# Mutational analysis of a nanobody against a DUF721 protein

Target, a DUF721 domain-containing protein from a Thermotogota bacterium (possibly one domain of it): MRSLLTIGEVFRELARRDRFYEKLLVMSIGKKWEEIVGKPVAERSWIDDFSNGVLYVVTDDPVWHEELTFMSRHIIDRVNRMLGETLVNKIVIRRVKRWKNTTPRV

Starting nanobody (VHH), numbered sequentially rather than by an antibody scheme: QVQLQESGGGLVQPGGSLRLSCAASGSISRFSILGWYRQAPGKQRELVAAILKLGVANYADSVKGRFTISRDNAKNTVYLQMNSLKPEDTAVYYCTANRLRRGIEYWGQGTQVTVSS

Folding the sequences together gives this model.
């Protein structure tokens, strides 16, 4: 049960809903990740998060970390074109350690 | 100006199915979010389902697994397939459209769905 909302609370509620749908839309690009970066890169990397215009990508391989960095402009352009809106402004690439050959995949 | 018109509502028995359609008078491709809301008597209007451009859908918990939203851009039409209907699904269903970071820009007139024995 919800109490009476102030005008400020209504505005914050609307902004939260907008951020939710933006994140949902951008994260759906994960289904197209291989198309964007190619199969070898996609097998060792994945989209981890999106917030405040920043797309967070993770890889377990330092070679693919450098390749993803080099591809950053391409990735941004392809993602925004697929979305029909300029939502991604920056990519941050993080490296995770390889443990017992268990690696998450997109 | 875009007009949204719902159809496919009616009376159905519990456990039955209905497919709602929402025809738009113009292109729906410019909208980031297409959706269905419902309002039962004496209750607040609530989100049922939304579909975004790449086919990503969001559902109210009460309808997950039973309802499916879809879109046909060539026909400028949004659908809501409703299966395993329950009396609690009885409401007026409204089609909606909006661009990202906008409040709901367009509402349909609504179509009545009644689930009763």
């Amino acid at each position: 049960m919800r109490s009476l909302l102030t005008i400020g609370e209504v505005f914050r509620e609307l902004a939260r809903r907008d951020r939710f749908y933006e994140k949902l839309l951008v994260m759906s690009i994960g289904k197209k990740w291989e198309e964007i970066v190619g199969k070898p890169v996609a097998e060792r990397s994945w989209i981890d998060d999106f917030s405040n215009g920043v797309l967070y990508v993770v890889t377990d391989d330092p070679v693919w970390h450098e390749e993803l960095t080099f591809m950053s402009r391409h990735i941004i352009d392809r993602v925004n074109r697929m979305l029909g809106e300029t939502l991604v402004n920056k990519i941050v690439i993080r490296r995770v350690k390889r443990w017992k050959n268990t690696t998450p995949r997109v | 100006q875009v007009q949204l018109q719902e159809s496919g509502g009616g009376l159905v028995q519990p456990g039955g199915s209905l497919r709602l359609s929402c025809a738009a008078s113009g292109s729906i491709s410019r909208f980031s979010i297409l959706g269905w809301y419902r309002q039962a008597p004496g209750k607040q209007r609530e989100l049922v389902a939304a579909i975004l451009k790449l086919g990503v859908a969001n559902y109210a918990d009460s309808v997950k697994g039973r309802f499916t939203i879809s879109r046909d851009n060539a026909k400028n039409t949004v659908y809501l397939q409703m299966n395993s209907l329950k009396p609690e699904d009885t409401a007026v269903y409204y089609c909606t459209a909006n661009r990202l970071r906008r409040g709901i820009e367009y509402w349909g007139q609504g179509t009545q769905v009644t689930v009763s024995s």

The site centres on a helical stretch of the target. Nanobody residues I33, A50, L52 and N58 surround target Y21, while CDR3 reaches helical E22 and loop residues E85 and L87 of the target. All structures and binding effects described here are computed, not measured. Each trial is compared with the working design, the best so far, which is initially the starting nanobody.

## 1. L52M and R101H

In CDR2, L52 packs against target Y21 and L25; in CDR3, R101 forms a salt bridge with target E22. The double variant shows a predicted loss of affinity. No reliable pose emerges. Histidine, shorter and mostly neutral, probably cannot keep the salt bridge, but the flexible methionine may also contribute.

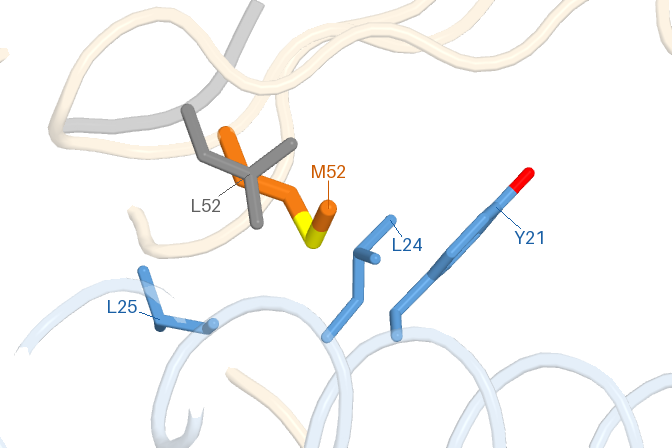
L52M near target Y21, L24 and L25, with the old side chain gray, the new one orange and target residues blue. The close-ups each come from a single predicted structure, whose polar contacts are dashed; the text goes by what most predictions agree on, which may be fewer bonds.

## 2. N58W and L100F

N58 in CDR2 contacts target F20 and hydrogen-bonds to Y21, while L100 in CDR3 rests on target E22, E85 and L87. The expected effect on affinity is detrimental. The complex cannot be modelled with confidence, perhaps because one or both aromatic rings crowd the interface.

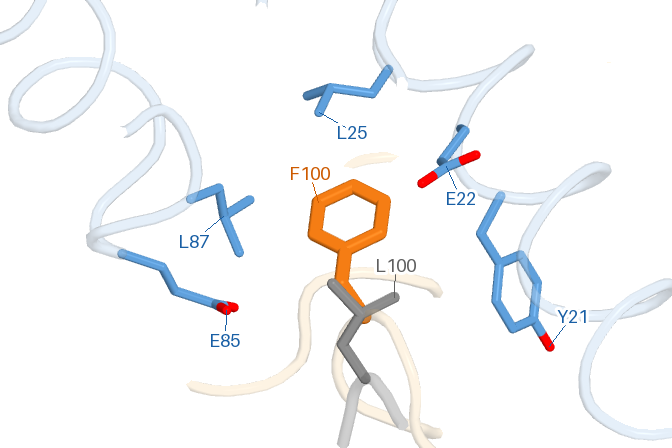
L100F with target Y21, E22, L25, E85 and L87.

## 3. V56P and N58G

Both mutations lie in CDR2, where V56 touches target L24 and S28, and N58 meets target F20 and Y21. According to the model, the pair likely diminishes binding. The pose is uncertain. Proline restricts the backbone and glycine loosens it, so either could distort this segment.

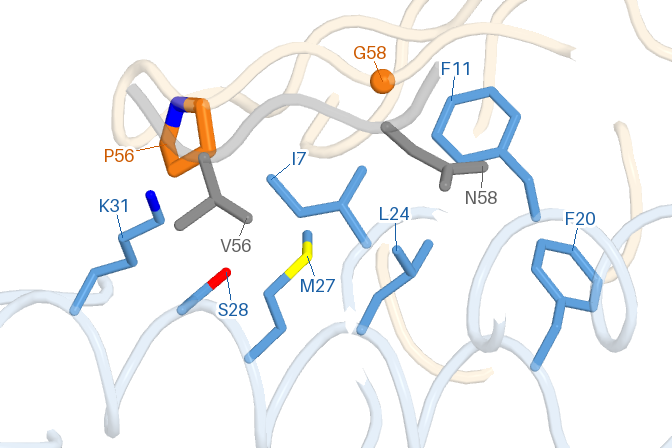
V56P and N58G near target F20, L24, M27, S28 and K31.

## 4. I33A and A50L

I33 in CDR1 and A50 in CDR2 both pack against target Y21. With these mutations, predicted binding appears essentially unaffected, and the working design is retained. Both new residues touch target Y21, and L50 also reaches F20. The pose shifts: nanobody Y37, N98 and E105 gain contacts while L52, V56 and N58 lose some. Added bulk at one position may offset its removal at the other.

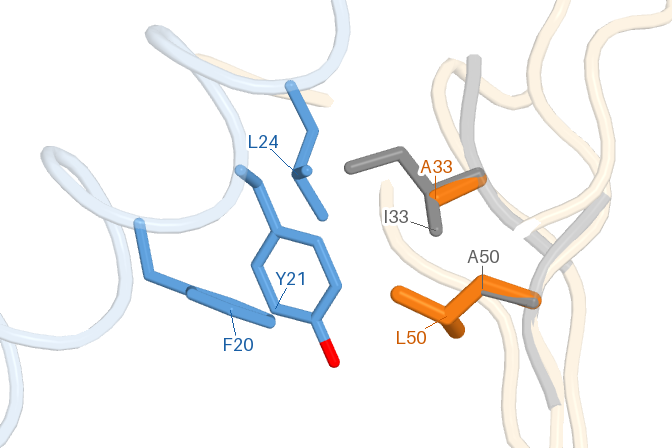
I33A and A50L with target F20, Y21 and L24, the old binder laid onto the new pose.

## 5. N58L and L100R

N58 hydrogen-bonds to target Y21, and L100 lies against target E22, E85 and L87. This variant is predicted to lose affinity. It has no dependable pose. Leucine cannot make the hydrogen bond, and arginine, although complementary to the glutamates, may pack poorly against target L87.

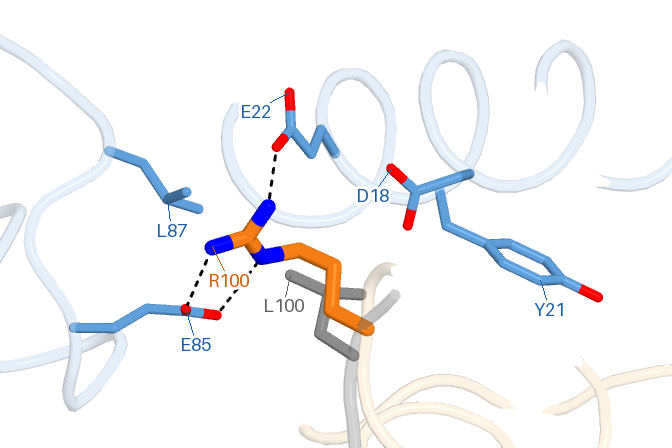
L100R with target D18, Y21, E22, E85 and L87.

## 6. V56M and L100K

V56 sits on target L24 and S28, and L100 between the target's helix and loop. The computed effect on affinity is detrimental. No convincing complex forms in the model. Nearby acidic residues may be insufficient to compensate for burying lysine, though the longer methionine could also be responsible.

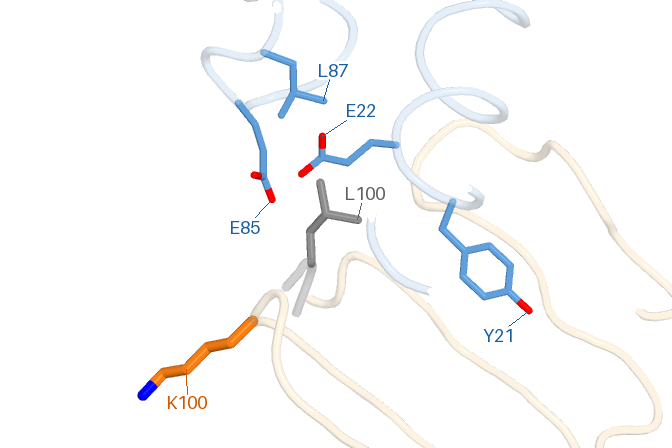
L100K with target Y21, E22, E85 and L87, the variant laid onto the earlier pose.

## 7. L54G and L100E

L54 in CDR2 contacts target I29, and L100 contacts target E22, E85 and L87. The model indicates that the pair likely weakens binding. Placement on the target is unresolved. Glycine removes a packing side chain, and the new glutamate may be repelled by the target's own.

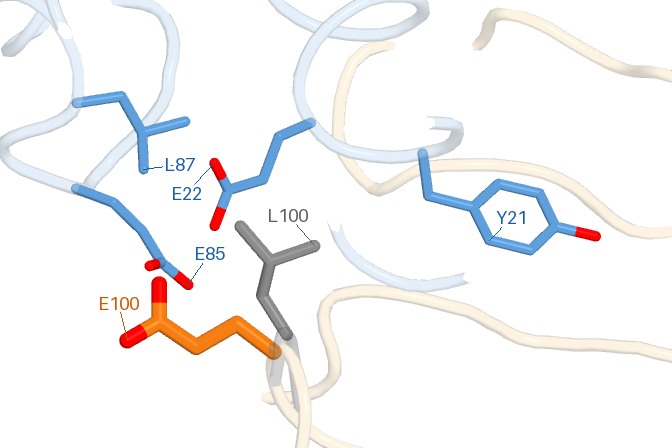
L100E with target Y21, E22, E85 and L87, the variant laid onto the earlier pose.

## 8. N58R and L100D

These mutations replace N58, beside target F20 and Y21, and L100, beside target E22, E85 and L87. In their presence, modelled binding appears diminished. The pose is again unreliable. Arginine may be too long for its position, or aspartate ill suited to acidic surroundings.

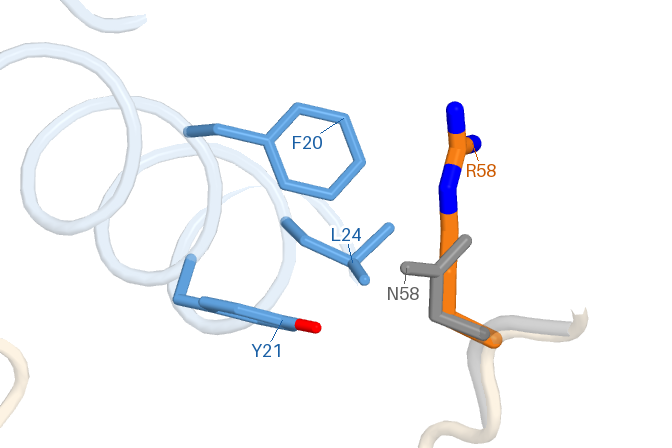
N58R with target F20, Y21 and L24, the variant laid onto the earlier pose.

## 9. N58D and R101Y

N58 contacts target F20 and Y21, and R101 pairs with target E22. The variant shows a large predicted gain in affinity and becomes the working design.

D58 keeps the hydrogen bond to target Y21. Y101 packs along target D18, R19 and E22, hydrogen-bonding to E22 and the R19 backbone, while its own backbone bonds to target D18. Nanobody L47, K53 and L100 gain contacts with target R17, L83 and D18, respectively, and V56 leaves target S28. Ring packing combined with hydrogen bonding plausibly outweighs the lost salt bridge, although this trial cannot apportion credit between the mutations.

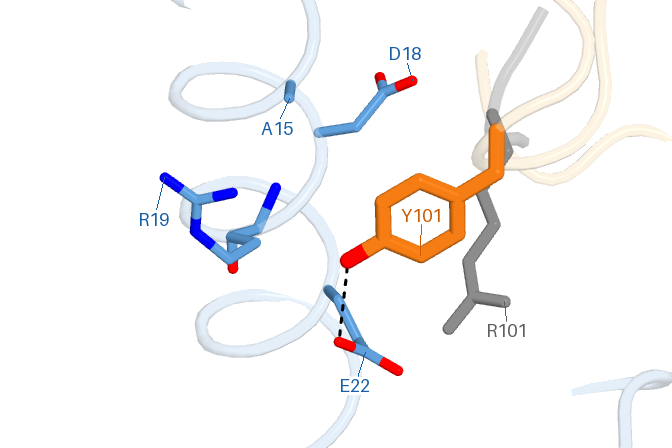
R101Y with target A15, D18, R19 and E22.

## 10. S32R

S32 in CDR1 hydrogen-bonds to target E85. The predicted effect of arginine here is strongly detrimental. No trustworthy pose is found. Despite its favorable charge, arginine may be too large to reach the glutamate in the existing binding geometry.

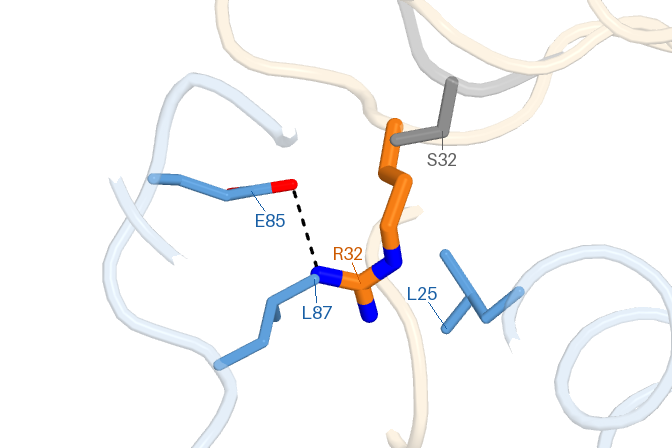
S32R with target L25, E85 and L87.

## 11. S32R and R99Y

S32 bonds to target E85, which R99 in CDR3 only grazes. From the model, this combination likely diminishes binding. R32 forms a salt bridge with target E85, packs on G84 and bonds to its backbone, while Y99 has no stable contact. The nanobody adopts a different pose, consistent with arginine fitting only after rearrangement.

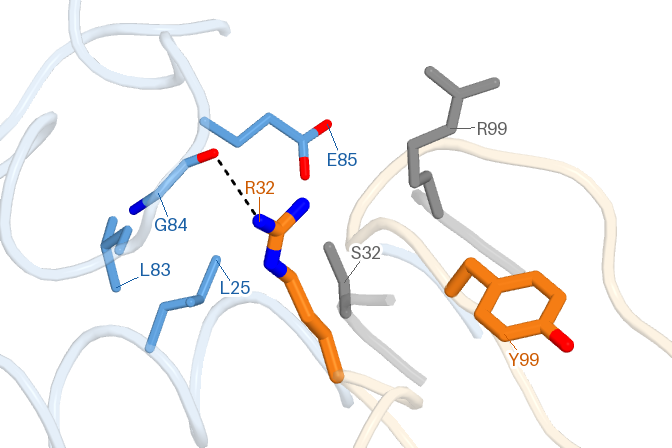
S32R and R99Y with target L25, L83, G84 and E85.

## 12. L100W

L100 now packs among target D18, Y21, E22 and L87. With tryptophan in its place, predicted binding appears greatly diminished. The model cannot settle on a pose. The indole is probably too bulky for a space that suits leucine, in keeping with the losses in every paired trial at this position.

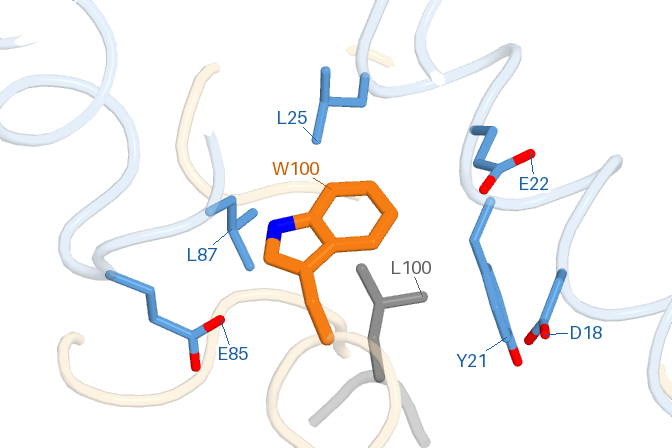
L100W with target D18, Y21, E22, L25, E85 and L87.

## 13. Y101F

Y101 packs on target D18, R19 and E22 and hydrogen-bonds with each. Removing its hydroxyl gives a large predicted loss of affinity. F101 still packs, now against target D18, Y21, E22 and F50, but the hydrogen bonds disappear, as does the contact of nanobody L47 with target R17. The hydroxyl seems to anchor the ring in this polar region.

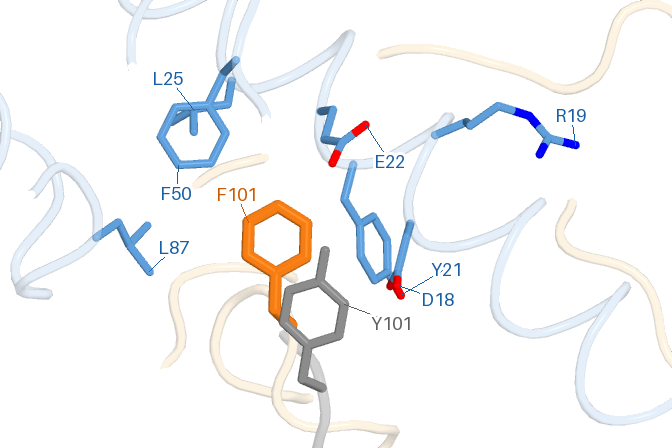
Y101F with target D18, R19, Y21, E22, L25, F50 and L87.

## 14. L54D

L54 lies against target L25, S28 and I29. The expected effect on affinity is beneficial, and L54D joins the working design.

D54 hydrogen-bonds to target S28 and the pose shifts. In the nanobody framework, Y37 gains packing on target R17 and a hydrogen bond to Y21, while L47 moves from target R17 to F20. Nanobody L52 leaves target Y21, and K53 loses a hydrogen bond to the target L83 backbone. The gain may owe as much to this reseating as to the aspartate's own bond.

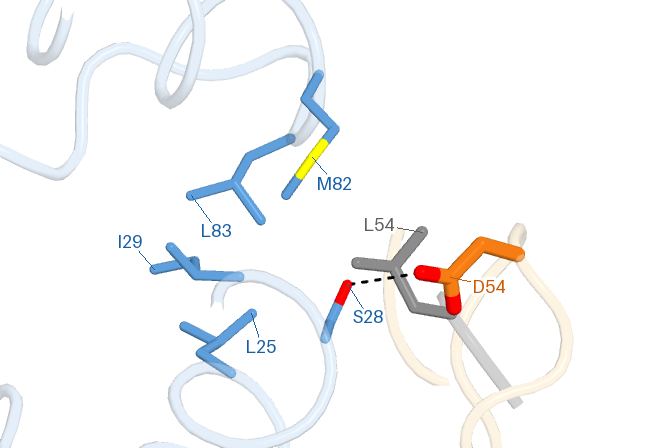
L54D with target L25, S28, I29, M82 and L83.

## 15. L52S

L52 now covers target L24 and L25. The model suggests that serine sharply diminishes binding. S52 touches target L24 and hydrogen-bonds to S28, but D54 loses its own bond to that residue. As the pose shifts, nanobody A50 and N98 leave target Y21, while I33, L47 and A50 find new contacts. A small polar residue probably cannot replace leucine's cover of this hydrophobic patch.

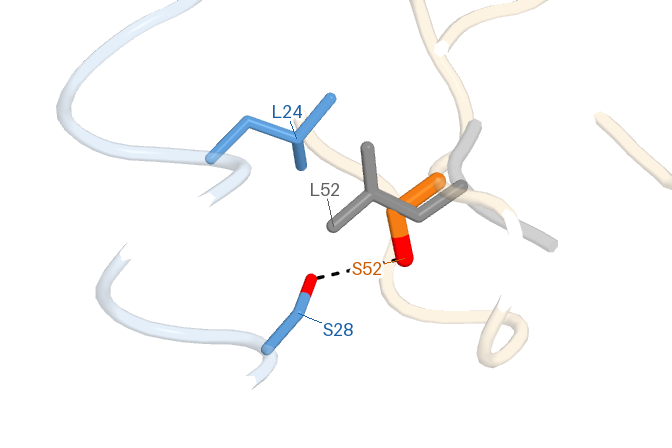
L52S with target L24 and S28, the old binder laid onto the new pose.

## 16. R30I and Y101R

R30 in CDR1 only brushes target E85. Y101 packs on target D18 and E22 and now hydrogen-bonds to E22 and the target N52 backbone. With both mutations, modelled binding appears much weaker. No credible pose remains. Losing the tyrosine is the likelier cause, given Y101F, but an effect of R30I cannot be excluded.

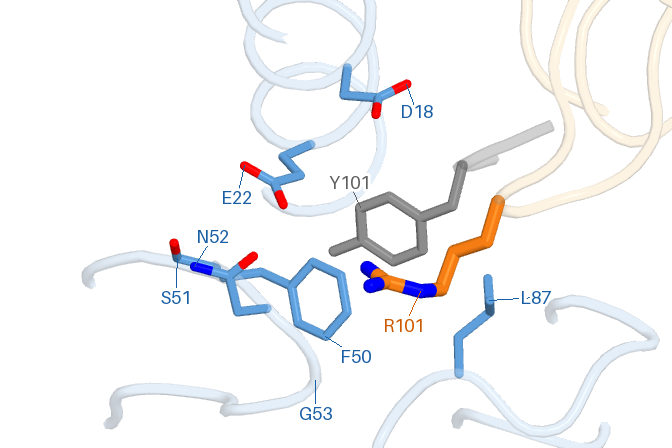
Y101R with target D18, E22, F50, N52 and L87, the variant laid onto the earlier pose.

## 17. I33D and D54Q

I33 packs against target Y21, and D54 hydrogen-bonds to target S28. The variant shows a large predicted loss of affinity. Its pose is undetermined. Aspartate would put a charge against the aromatic ring, and glutamine may be too long to preserve the serine contact; either could account for the result.

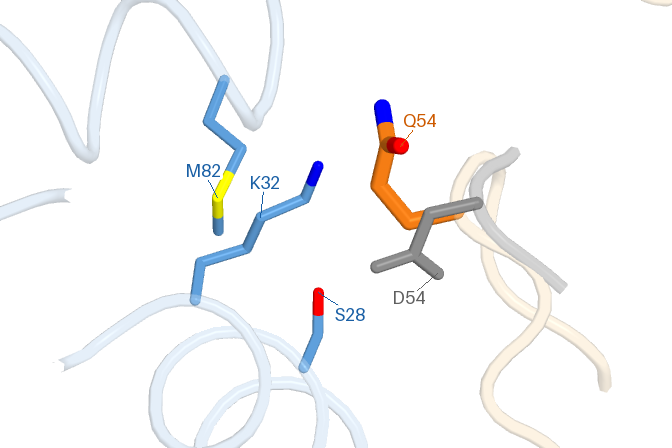
D54Q with target S28, K32 and M82, the variant laid onto the earlier pose.

## 18. S32A and R99H

S32 now makes only marginal contact with target E85, against which R99 packs. The computed effect on affinity is detrimental. A32 grazes target L83 and E85, and H99 packs on and hydrogen-bonds to E85. However, nanobody Y37 loses its contacts with target R17 and Y21, and L100 leaves target E22. These losses may outweigh the new bond, though the local contacts do not explain why they occur.

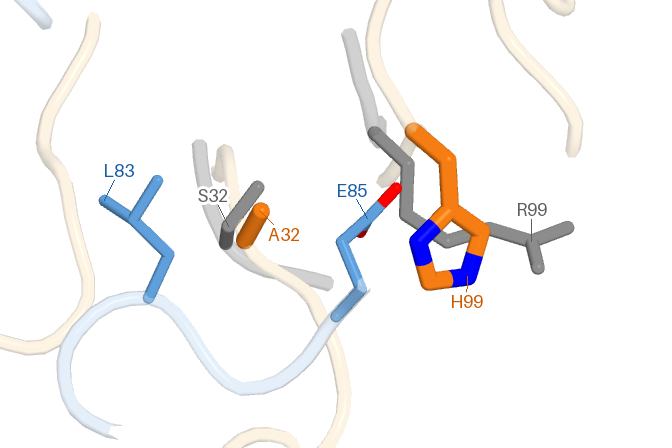
S32A and R99H with target L83 and E85.

## Final design and interface preferences

The best design comes from trial 14 and carries L54D, N58D and R101Y: QVQLQESGGGLVQPGGSLRLSCAASGSISRFSILGWYRQAPGKQRELVAAILKDGVADYADSVKGRFTISRDNAKNTVYLQMNSLKPEDTAVYYCTANRLYRGIEYWGQGTQVTVSS

Its predicted binding is far better than that of the starting nanobody, with moderate confidence in the modelled interface.

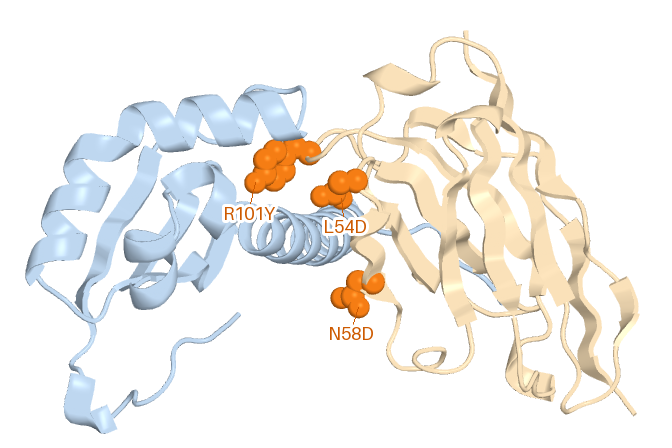
The final complex, with the target pale blue, the binder pale orange and side chains that differ from the start as orange spheres.

The predictions favor a binder that encloses target Y21, here through packing by I33, A50, N98 and L100 and a hydrogen bond from framework Y37. The neighboring hydrophobic surface is best covered by aliphatic side chains, with nanobody L52 on target L24 and L25, and L47 on target F20.

In CDR3, the model favors leucine at 100 and tyrosine at 101, whose ring and hydroxyl together suit the region around target D18 and E22. In CDR2, it prefers aspartate at 54, bonded to target S28. D58 finishes against target F20 and L24, but its individual contribution is untested.

The clearest mutations to avoid, each predicted to be costly alone, are S32R, L52S, L100W and Y101F. Charged residues at 33 or 100 and backbone-altering changes in CDR2 are also disfavored, on the weaker evidence of paired mutations. An added salt bridge or hydrogen bond to target E85 brings no predicted benefit in these variants, where the rest of the interface rearranges.